# Shaping a nanobody against an oxidoreductase

The starting design is a nanobody whose three binding loops, CDR1, CDR2 and CDR3, sit against loops, a helix and a strand of an oxidoreductase molybdopterin-binding domain-containing protein from Vibrionales.

Starting nanobody: QVQLQESGGGLVQAGGSLRLSCAASGRTFSINVMGWYRQAPGKEREFVATIYPSGYAYYADSVKGRFTISRDNAKNTVYLQMNSLKPEDTAVYYCAASLSENGGFYVDGESYYDYWGQGTQVTVSS

Target: MLMKLRTSVVWLLFCTFANVNSALANRLNLALSCEHSTTISRQELMNQFPVTSFTTHLPWDAEPAKFSGVKVSDLTALFAPQKPKILYFSALNEFRASIEVNDLVEYQPIIAYSINGDAISIRKRGPFMLLYDLDKFPHLNVPEYHNKMIWQINEVSIEECE

Predicted structure:
Amino acid sequence: MLMKLRTSVVWLLFCTFANVNSALANRLNLALSCEHSTTISRQELMNQFPVTSFTTHLPWDAEPAKFSGVKVSDLTALFAPQKPKILYFSALNEFRASIEVNDLVEYQPIIAYSINGDAISIRKRGPFMLLYDLDKFPHLNVPEYHNKMIWQINEVSIEECE
Amino acid sequence: QVQLQESGGGLVQAGGSLRLSCAASGRTFSINVMGWYRQAPGKEREFVATIYPSGYAYYADSVKGRFTISRDNAKNTVYLQMNSLKPEDTAVYYCAASLSENGGFYVDGESYYDYWGQGTQVTVSS
Repeated sequence: MLMKLRTSVVWLLFCTFANVNSALANRLNLALSCEHSTTISRQELMNQFPVTSFTTHLPWDAEPAKFSGVKVSDLTALFAPQKPKILYFSALNEFRASIEVNDLVEYQPIIAYSINGDAISIRKRGPFMLLYDLDKFPHLNVPEYHNKMIWQINEVSIEECE
Repeated sequence: QVQLQESGGGLVQAGGSLRLSCAASGRTFSINVMGWYRQAPGKEREFVATIYPSGYAYYADSVKGRFTISRDNAKNTVYLQMNSLKPEDTAVYYCAASLSENGGFYVDGESYYDYWGQGTQVTVSS
């Protein structure tokens, strides 16, 4: 009885540490204001929003891939009742991009969470990437839009906090 | 780990053409973006052109329509065809390569590139 309790406690502590690290790695921070934020996981995004997919070439890849994710326009529902005009995206290396909401209607960019059906490794470009369908909209295949297509995204915000 | 060697520089008359080559050697399988920069005497090094693995190319405004960048992915070699050369194109031309995808970084910025060649002189006489 005492040996089983000690073994279970060690097992529970080990599992909780592993779970905490996994949860942080797979979550997108939503900064609703400079003082208020929440997180959403890859799985929660997949469950709450329609999946949008396209196959496209990225400048950095010789071969096309199928990207799946949530439309940025659909993601704006998470900021309700606010109606932001600009969304700010931050990467793990602190690089930032911004998208004017009017751009979302014409080009329907996505926050991608899958490449060819697989989750995106944080060691590469994951967990989240901001992508335009450059094959569908080839005039966006220019440096201005390449700089908007950031990866390793960990935060989306509606305010530029100092 | 990666070495870049430029070739094809030289002296040319204004209005003439020149083709630069840059061959990568060493651990070349991880090379991604390749490009060209130039530095005139007494000036900062400036962006000329870059080419992605996809074949998409981007140029400085000063060379658009006159210069063409191309690459052979299998050989990890990048080329710069320079036509309608002007005296203002006189510079040392440097090859550059990035080992990684730097999504969201400016490809026309020097910090994008991990490796640089030693340069080749291009001189355009009037």

All structures and binding effects here are computed predictions, and none is measured. Numbering runs sequentially along each chain rather than following an antibody scheme.

In CDR1, Asn32 hydrogen-bonds to the backbone of target Trp60. In CDR2, Tyr52, Pro53 and Ser54 gather around target Pro59 and Trp60, while Tyr56 meets target Asn141 and His146, and Tyr58 rests on target Pro143. In CDR3, Glu101 forms a salt bridge with target Arg125, and Phe105 and Tyr106 lie against target Phe95.

Each design is built from, and compared with, the baseline, meaning the best design so far.

## Design 1

What does p.Tyr52Trp/p.Tyr106Lys/p.Tyr112Leu do to the starting nanobody?

Result: The design ranks lower. In the baseline, binder Tyr52 lies against target Pro59 and Trp60 and hydrogen-bonds to His146, Tyr106 covers target Phe95 and Asn147, and Tyr112 grazes target Trp60. The mutant cannot be placed reliably, but a bulkier ring at 52 and a charge at 106 may suit these largely aromatic surfaces less well.

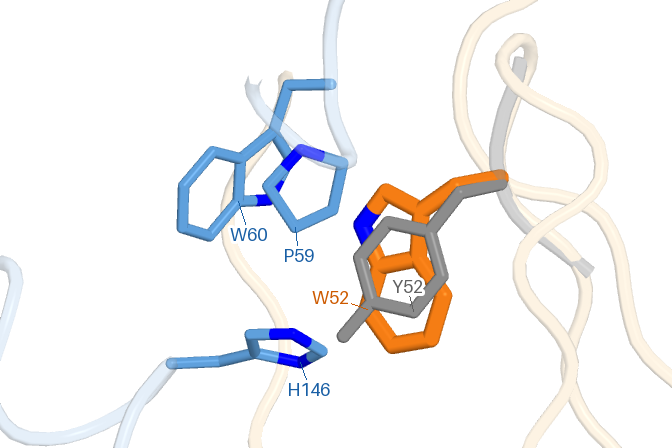
Binder p.Tyr52Trp, laid onto the earlier pose, with the old side chain gray, the new one orange, and target Pro59, Trp60 and His146 blue. The close-ups each come from a single predicted structure, whose polar contacts are dashed; the description keeps to bonds found in a majority of the models.

## Design 2

How does p.Asn32Tyr/p.Tyr52Phe/p.Pro53Met/p.Tyr112Trp fare?

Result: The modelled interface deteriorates sharply, leaving no dependable pose. Phenylalanine at 52 cannot keep the hydrogen bond to target His146. The other mutations all enlarge residues beside target Trp60, so crowding is also plausible.

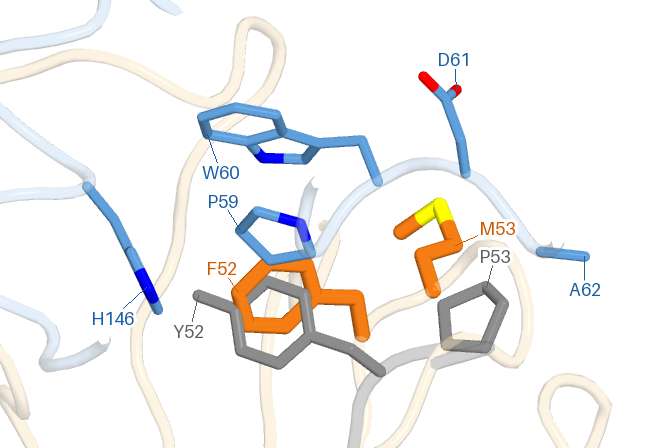
Binder p.Tyr52Phe/p.Pro53Met with target Pro59, Trp60 and His146.

## Design 3

What follows from p.Asn32Arg/p.Gly104Ser/p.Phe105Tyr/p.Tyr106Gln?

Result: These mutations are predicted to diminish binding greatly. The new contacts are uncertain. In the baseline, binder Gly104 skims target Phe95, Met149 and Ile150, and the rings at 105 and 106 meet Phe95 too. Added polarity may be unwelcome on this greasy patch, and arginine may be too long to reproduce Asn32's bond to the target backbone.

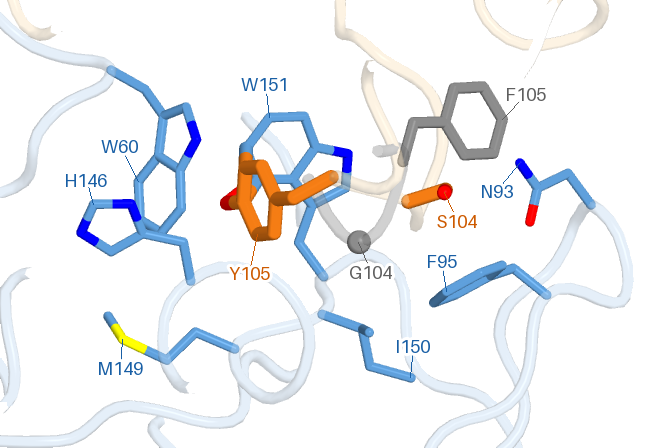
Binder p.Gly104Ser/p.Phe105Tyr with target Asn93, Phe95, Met149 and Ile150.

## Design 4

Where does p.Glu101Asp/p.Tyr106Asp rank?

Result: It ranks far lower, and its position on the target is unresolved. Binder Glu101 reaches target Arg125 and Trp151, but also lies near the like-charged Asp61. The shorter aspartate might weaken the salt bridge while keeping the repulsion, and Asp106 offers a charge where target Phe95 had an aromatic partner.

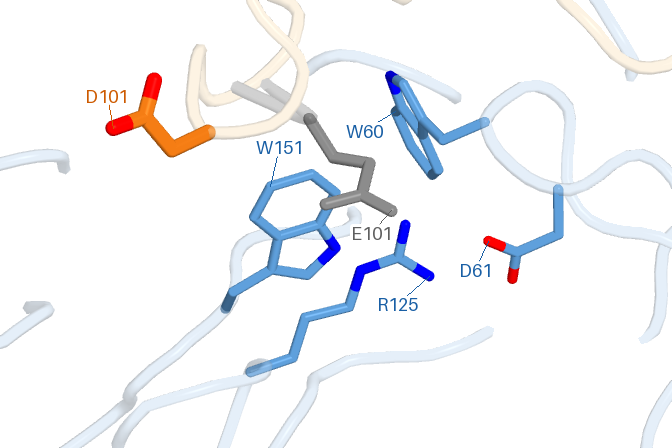
Binder p.Glu101Asp with target Asp61, Arg125 and Trp151.

## Design 5

What happens with p.Tyr56Thr/p.Asn102Gly?

Result: The modelled interface improves greatly, and both mutations enter the baseline. Thr56 gives up the tyrosine's packing against target Asn141 and His146 but still hydrogen-bonds to Asn141. Gly102 brushes target Trp151, as asparagine did, and now Trp60 as well.

Further along CDR3, Val107 and Asp108 settle against target Pro143 and the Val107 backbone bonds to target Asn147, while Phe105 eases off target Phe95. The smaller residues may let the loop reseat against the helix, though neither mutation is tested alone.

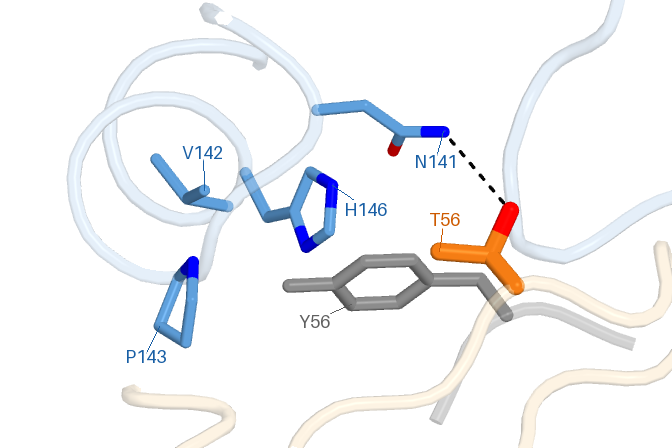
Binder p.Tyr56Thr with target Asn141, Pro143 and His146.

## Design 6

How does the interface respond to p.Gly102Ile/p.Phe105Gln/p.Tyr106Gln?

Result: It deteriorates severely in the model, and the nanobody shifts. Binder Ile102 now meets target Lys4, Gln105 lies on target Phe95, and Gln106 trades the tyrosine's packing for a backbone bond to target Asn147. These contacts apparently cannot repay the loss of the binder's Glu101 salt bridge, Val107 backbone bond and Asp108 packing.

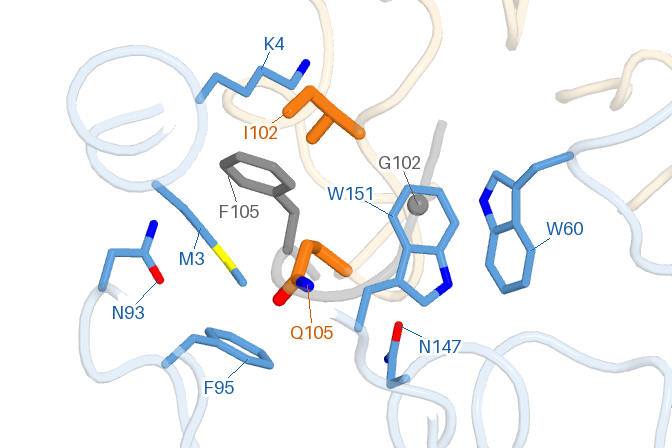
Binder p.Gly102Ile/p.Phe105Gln with target Lys4, Phe95 and Asn147.

## Design 7

What is the effect of p.Ser54Asn/p.Thr56Ile/p.Tyr106Ser?

Result: Predicted binding is much diminished, and no trustworthy pose emerges. Binder Ser54 hydrogen-bonds to the backbone of target Pro59, a close fit that asparagine may disturb. Isoleucine has no hydroxyl to offer target Asn141, and serine at 106 lacks the ring that covered target Phe95 and Asn147.

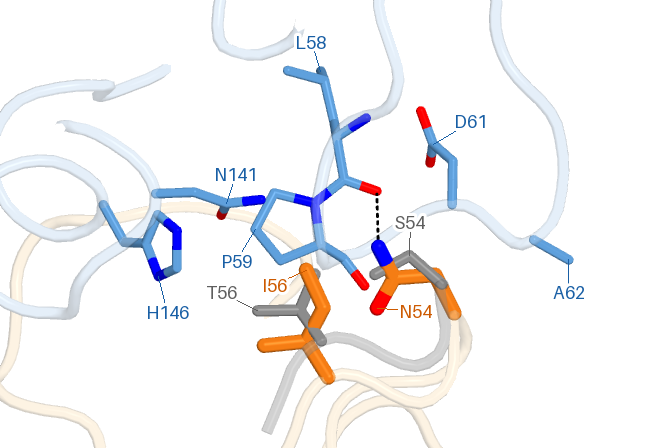
Binder p.Ser54Asn/p.Thr56Ile with target Pro59, Asn141 and His146.

## Design 8

How does p.Glu101Pro/p.Gly103Pro/p.Val107Pro compare with the baseline?

Result: The design ranks higher, so all three prolines are carried forward. Where Gly103 made only glancing contact, Pro103 nestles against target Phe95, Ile150 and Trp151. Pro101 gives up the salt bridge and just grazes target Trp60 and Trp151. Pro107 stays on target Pro143 but loses valine's contact with His146 and backbone bond to Asn147.

The backbones of binder Gly104 and Phe105 now bond to Asn147 instead, and Tyr106 moves from target Phe95 to Pro143. Binder Asn32 loses its packing on Trp60, and Tyr52 its bond to His146. Proline restricts backbone motion and supplies a compact nonpolar ring, which may outweigh these losses.

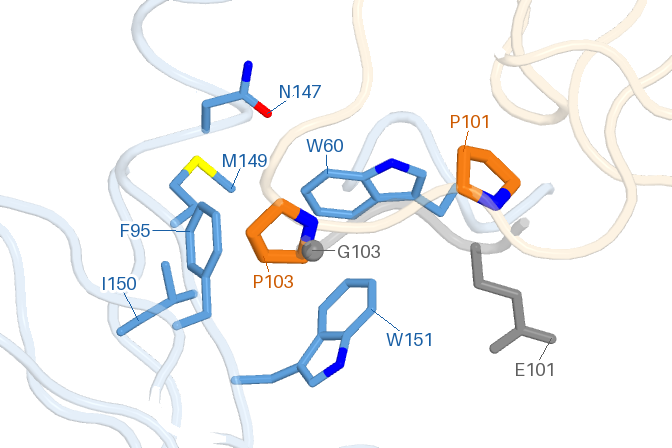
Binder p.Glu101Pro/p.Gly103Pro, with the old binder laid onto the new pose, beside target Trp60, Phe95, Ile150 and Trp151.

## Design 9

What does p.Asn32Phe/p.Pro53Leu/p.Gly102Leu/p.Phe105His do?

Result: The set is predicted to diminish binding greatly, and its contacts cannot be assigned. Phenylalanine cannot replace the amide of Asn32 at the backbone of target Trp60. Leucine may fit poorly where Pro53 rested on target Trp60, Asp61 and Ala62, and the CDR3 mutations could disturb backbone bonding to target Asn147.

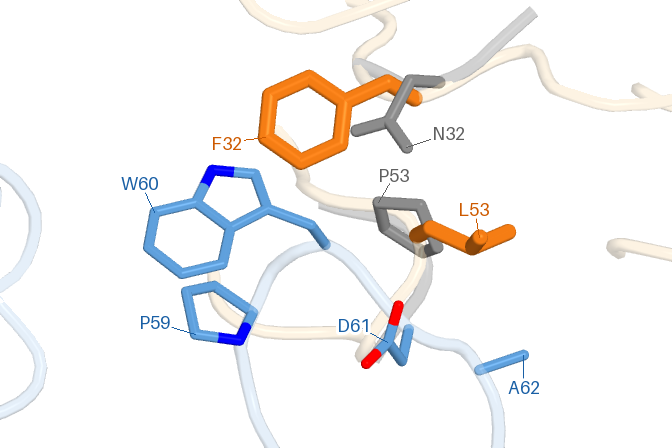
Binder p.Asn32Phe/p.Pro53Leu, laid onto the earlier pose, with target Trp60, Asp61 and Ala62.

## Design 10

Where does p.Tyr52Leu/p.Gly104Met rank?

Result: It falls far below the baseline, without a convincing pose. Leucine removes the flat ring spanning target Pro59, Trp60 and His146. Methionine adds a long side chain where the binder backbone bonds to target Asn147, perhaps blocking that close approach.

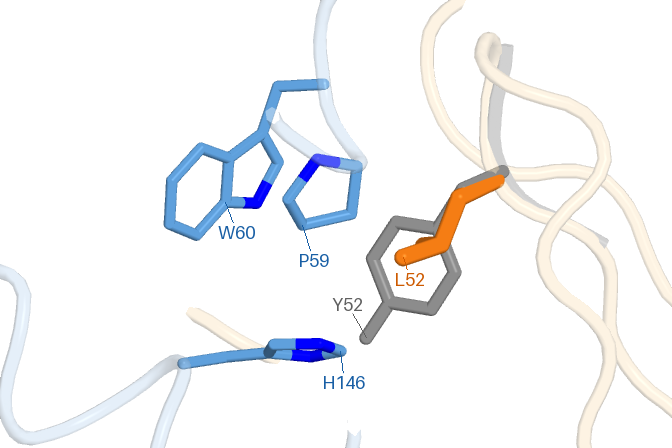
Binder p.Tyr52Leu, laid onto the earlier pose, with target Pro59, Trp60 and His146.

## Design 11

What comes of p.Tyr52Trp/p.Pro103Phe/p.Gly104Thr/p.Pro107Val?

Result: The modelled interface deteriorates sharply. Yet Trp52 keeps the tyrosine's partners, Thr104 meets target Trp60 and His146 and bonds to Asn147, and binder Phe105 gains packing. Against this, Phe103 loses target Trp151, and both Val107 and Tyr106 leave target Pro143. Those losses may matter, but the contacts do not fully explain so large a drop.

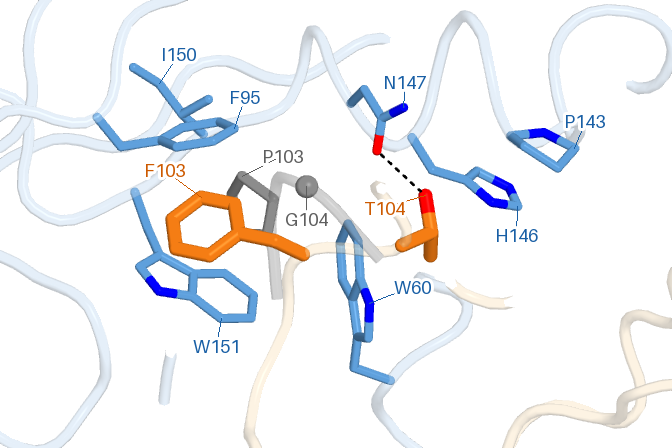
Binder p.Pro103Phe/p.Gly104Thr with target Trp60, Phe95, Asn147 and Trp151.

## Design 12

How does p.Tyr52Ser/p.Pro101Thr/p.Pro103Tyr fare?

Result: This combination ranks far lower and cannot be positioned with confidence. Serine is probably too small to cover target Pro59, Trp60 and His146. Removing two prolines may also loosen CDR3, and tyrosine may overfill the space beside target Ile150 and Trp151.

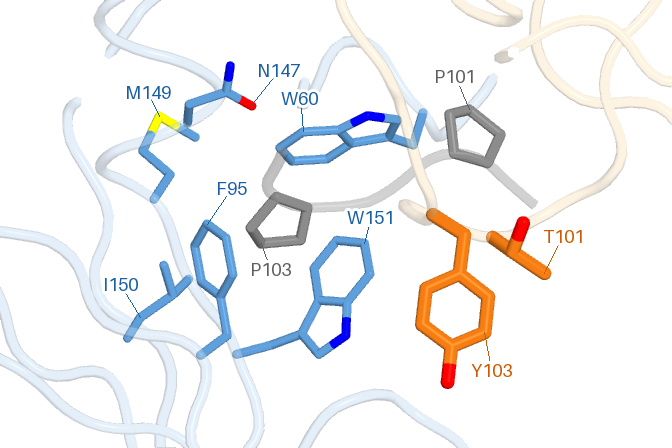
Binder p.Pro101Thr/p.Pro103Tyr, laid onto the earlier pose, with target Phe95, Ile150 and Trp151.

## Design 13

What happens with p.Ser54Tyr/p.Tyr106His?

Result: Binding is expected to diminish steeply. With no reliable pose, the explanation rests on the old contacts. A large ring at 54 could push the binder away from its backbone-to-backbone bond with target Pro59, and the more polar His106 may cover target Pro143 less well than tyrosine.

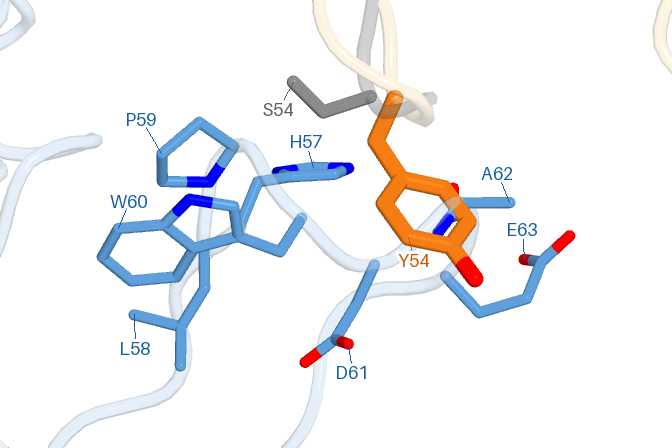
Binder p.Ser54Tyr, laid onto the earlier pose, with target His57 through Glu63.

## Design 14

What is the effect of p.Ser54His/p.Phe105Thr?

Result: The modelled interface deteriorates greatly, and the pose is uncertain. Binder Phe105 bonds to target Asn147 through its backbone, which threonine could in principle preserve. Asparagine, tyrosine and now histidine at 54 all accompany large drops, suggesting little room beside target Pro59, although each comes with other mutations.

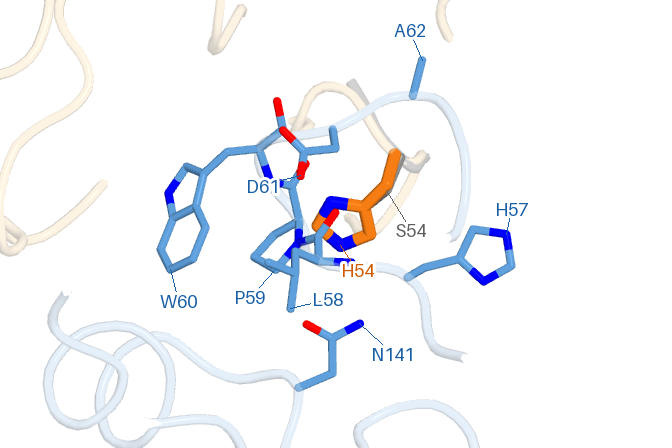
Binder p.Ser54His, laid onto the earlier pose, with target His57 through Ala62 and Asn141.

## Design 15

What follows from p.Phe29Ser/p.Val33Ala/p.Leu99Thr/p.Ser111Gly?

Result: The set is predicted to boost binding and joins the baseline. None of these positions holds a steady target contact before or after. Elsewhere, binder Asn32 and Pro103 gain packing against target Trp60, and Pro101 against target Trp151, while Tyr106 leaves target Pro143. The effect looks indirect: smaller supporting residues may let the loops settle closer to the two tryptophans.

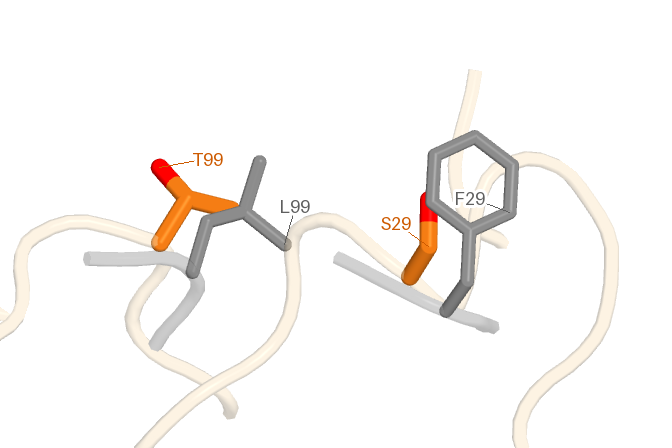
Binder p.Phe29Ser/p.Leu99Thr, with no target residue near enough to draw.

## Design 16

How does p.Thr56Tyr/p.Tyr106Gln/p.Gly109Asp compare?

Result: It ranks far lower. The restored Tyr56 lies against target Asn141 and His146 but lacks threonine's hydrogen bond, and binder Tyr52 loses its own contact with His146. Gln106 abandons the tyrosine's packing and bond at target Asn147, and the Phe105 backbone bond goes too. Position 109 has no steady contact either way, so a weaker hold on the target helix is a plausible cause.

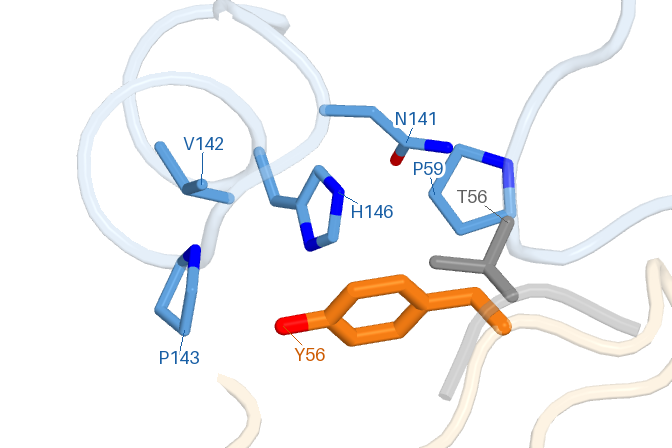
Binder p.Thr56Tyr with target Asn141, Pro143 and His146.

## What this target wants from a binder

Design 15 is the best overall, combining its own mutations with those of designs 5 and 8. It ranks far higher than the start, and its interface is predicted with confidence.

Final nanobody: QVQLQESGGGLVQAGGSLRLSCAASGRTSSINAMGWYRQAPGKEREFVATIYPSGTAYYADSVKGRFTISRDNAKNTVYLQMNSLKPEDTAVYYCAASTSPGPGFYPDGEGYYDYWGQGTQVTVSS

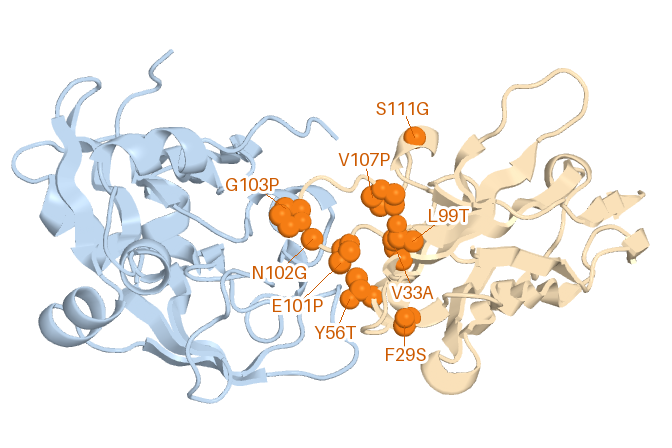
The final complex, with the target pale blue, the binder pale orange, and side chains that differ from the start as orange spheres.

At target Pro59 and Trp60, the predictions favor short hydrogen-bonding residues, binder Asn32 and Ser54, beside a compact Pro53 and an aromatic Tyr52. Target Asn141 pairs with the small, polar Thr56, and target Pro143 with the rings of Tyr58 and Pro107.

In CDR3, they favor compact nonpolar rings: Pro101 and Pro103 against target Trp60 and Trp151, with Pro103 also reaching target Phe95, Met149 and Ile150. Target Asn147 is held by Tyr106 and the backbones of Gly104 and Phe105. Smaller residues at binder positions 29, 33, 99, 102 and 111 may support this fit.

The predictions argue against adding bulk at binder positions 32, 53, 54, 102 and 104, and against replacing Tyr52 or Tyr106, whereas the salt bridge to target Arg125 appears dispensable. Because every design changes several residues, each of these preferences is an inference from combinations.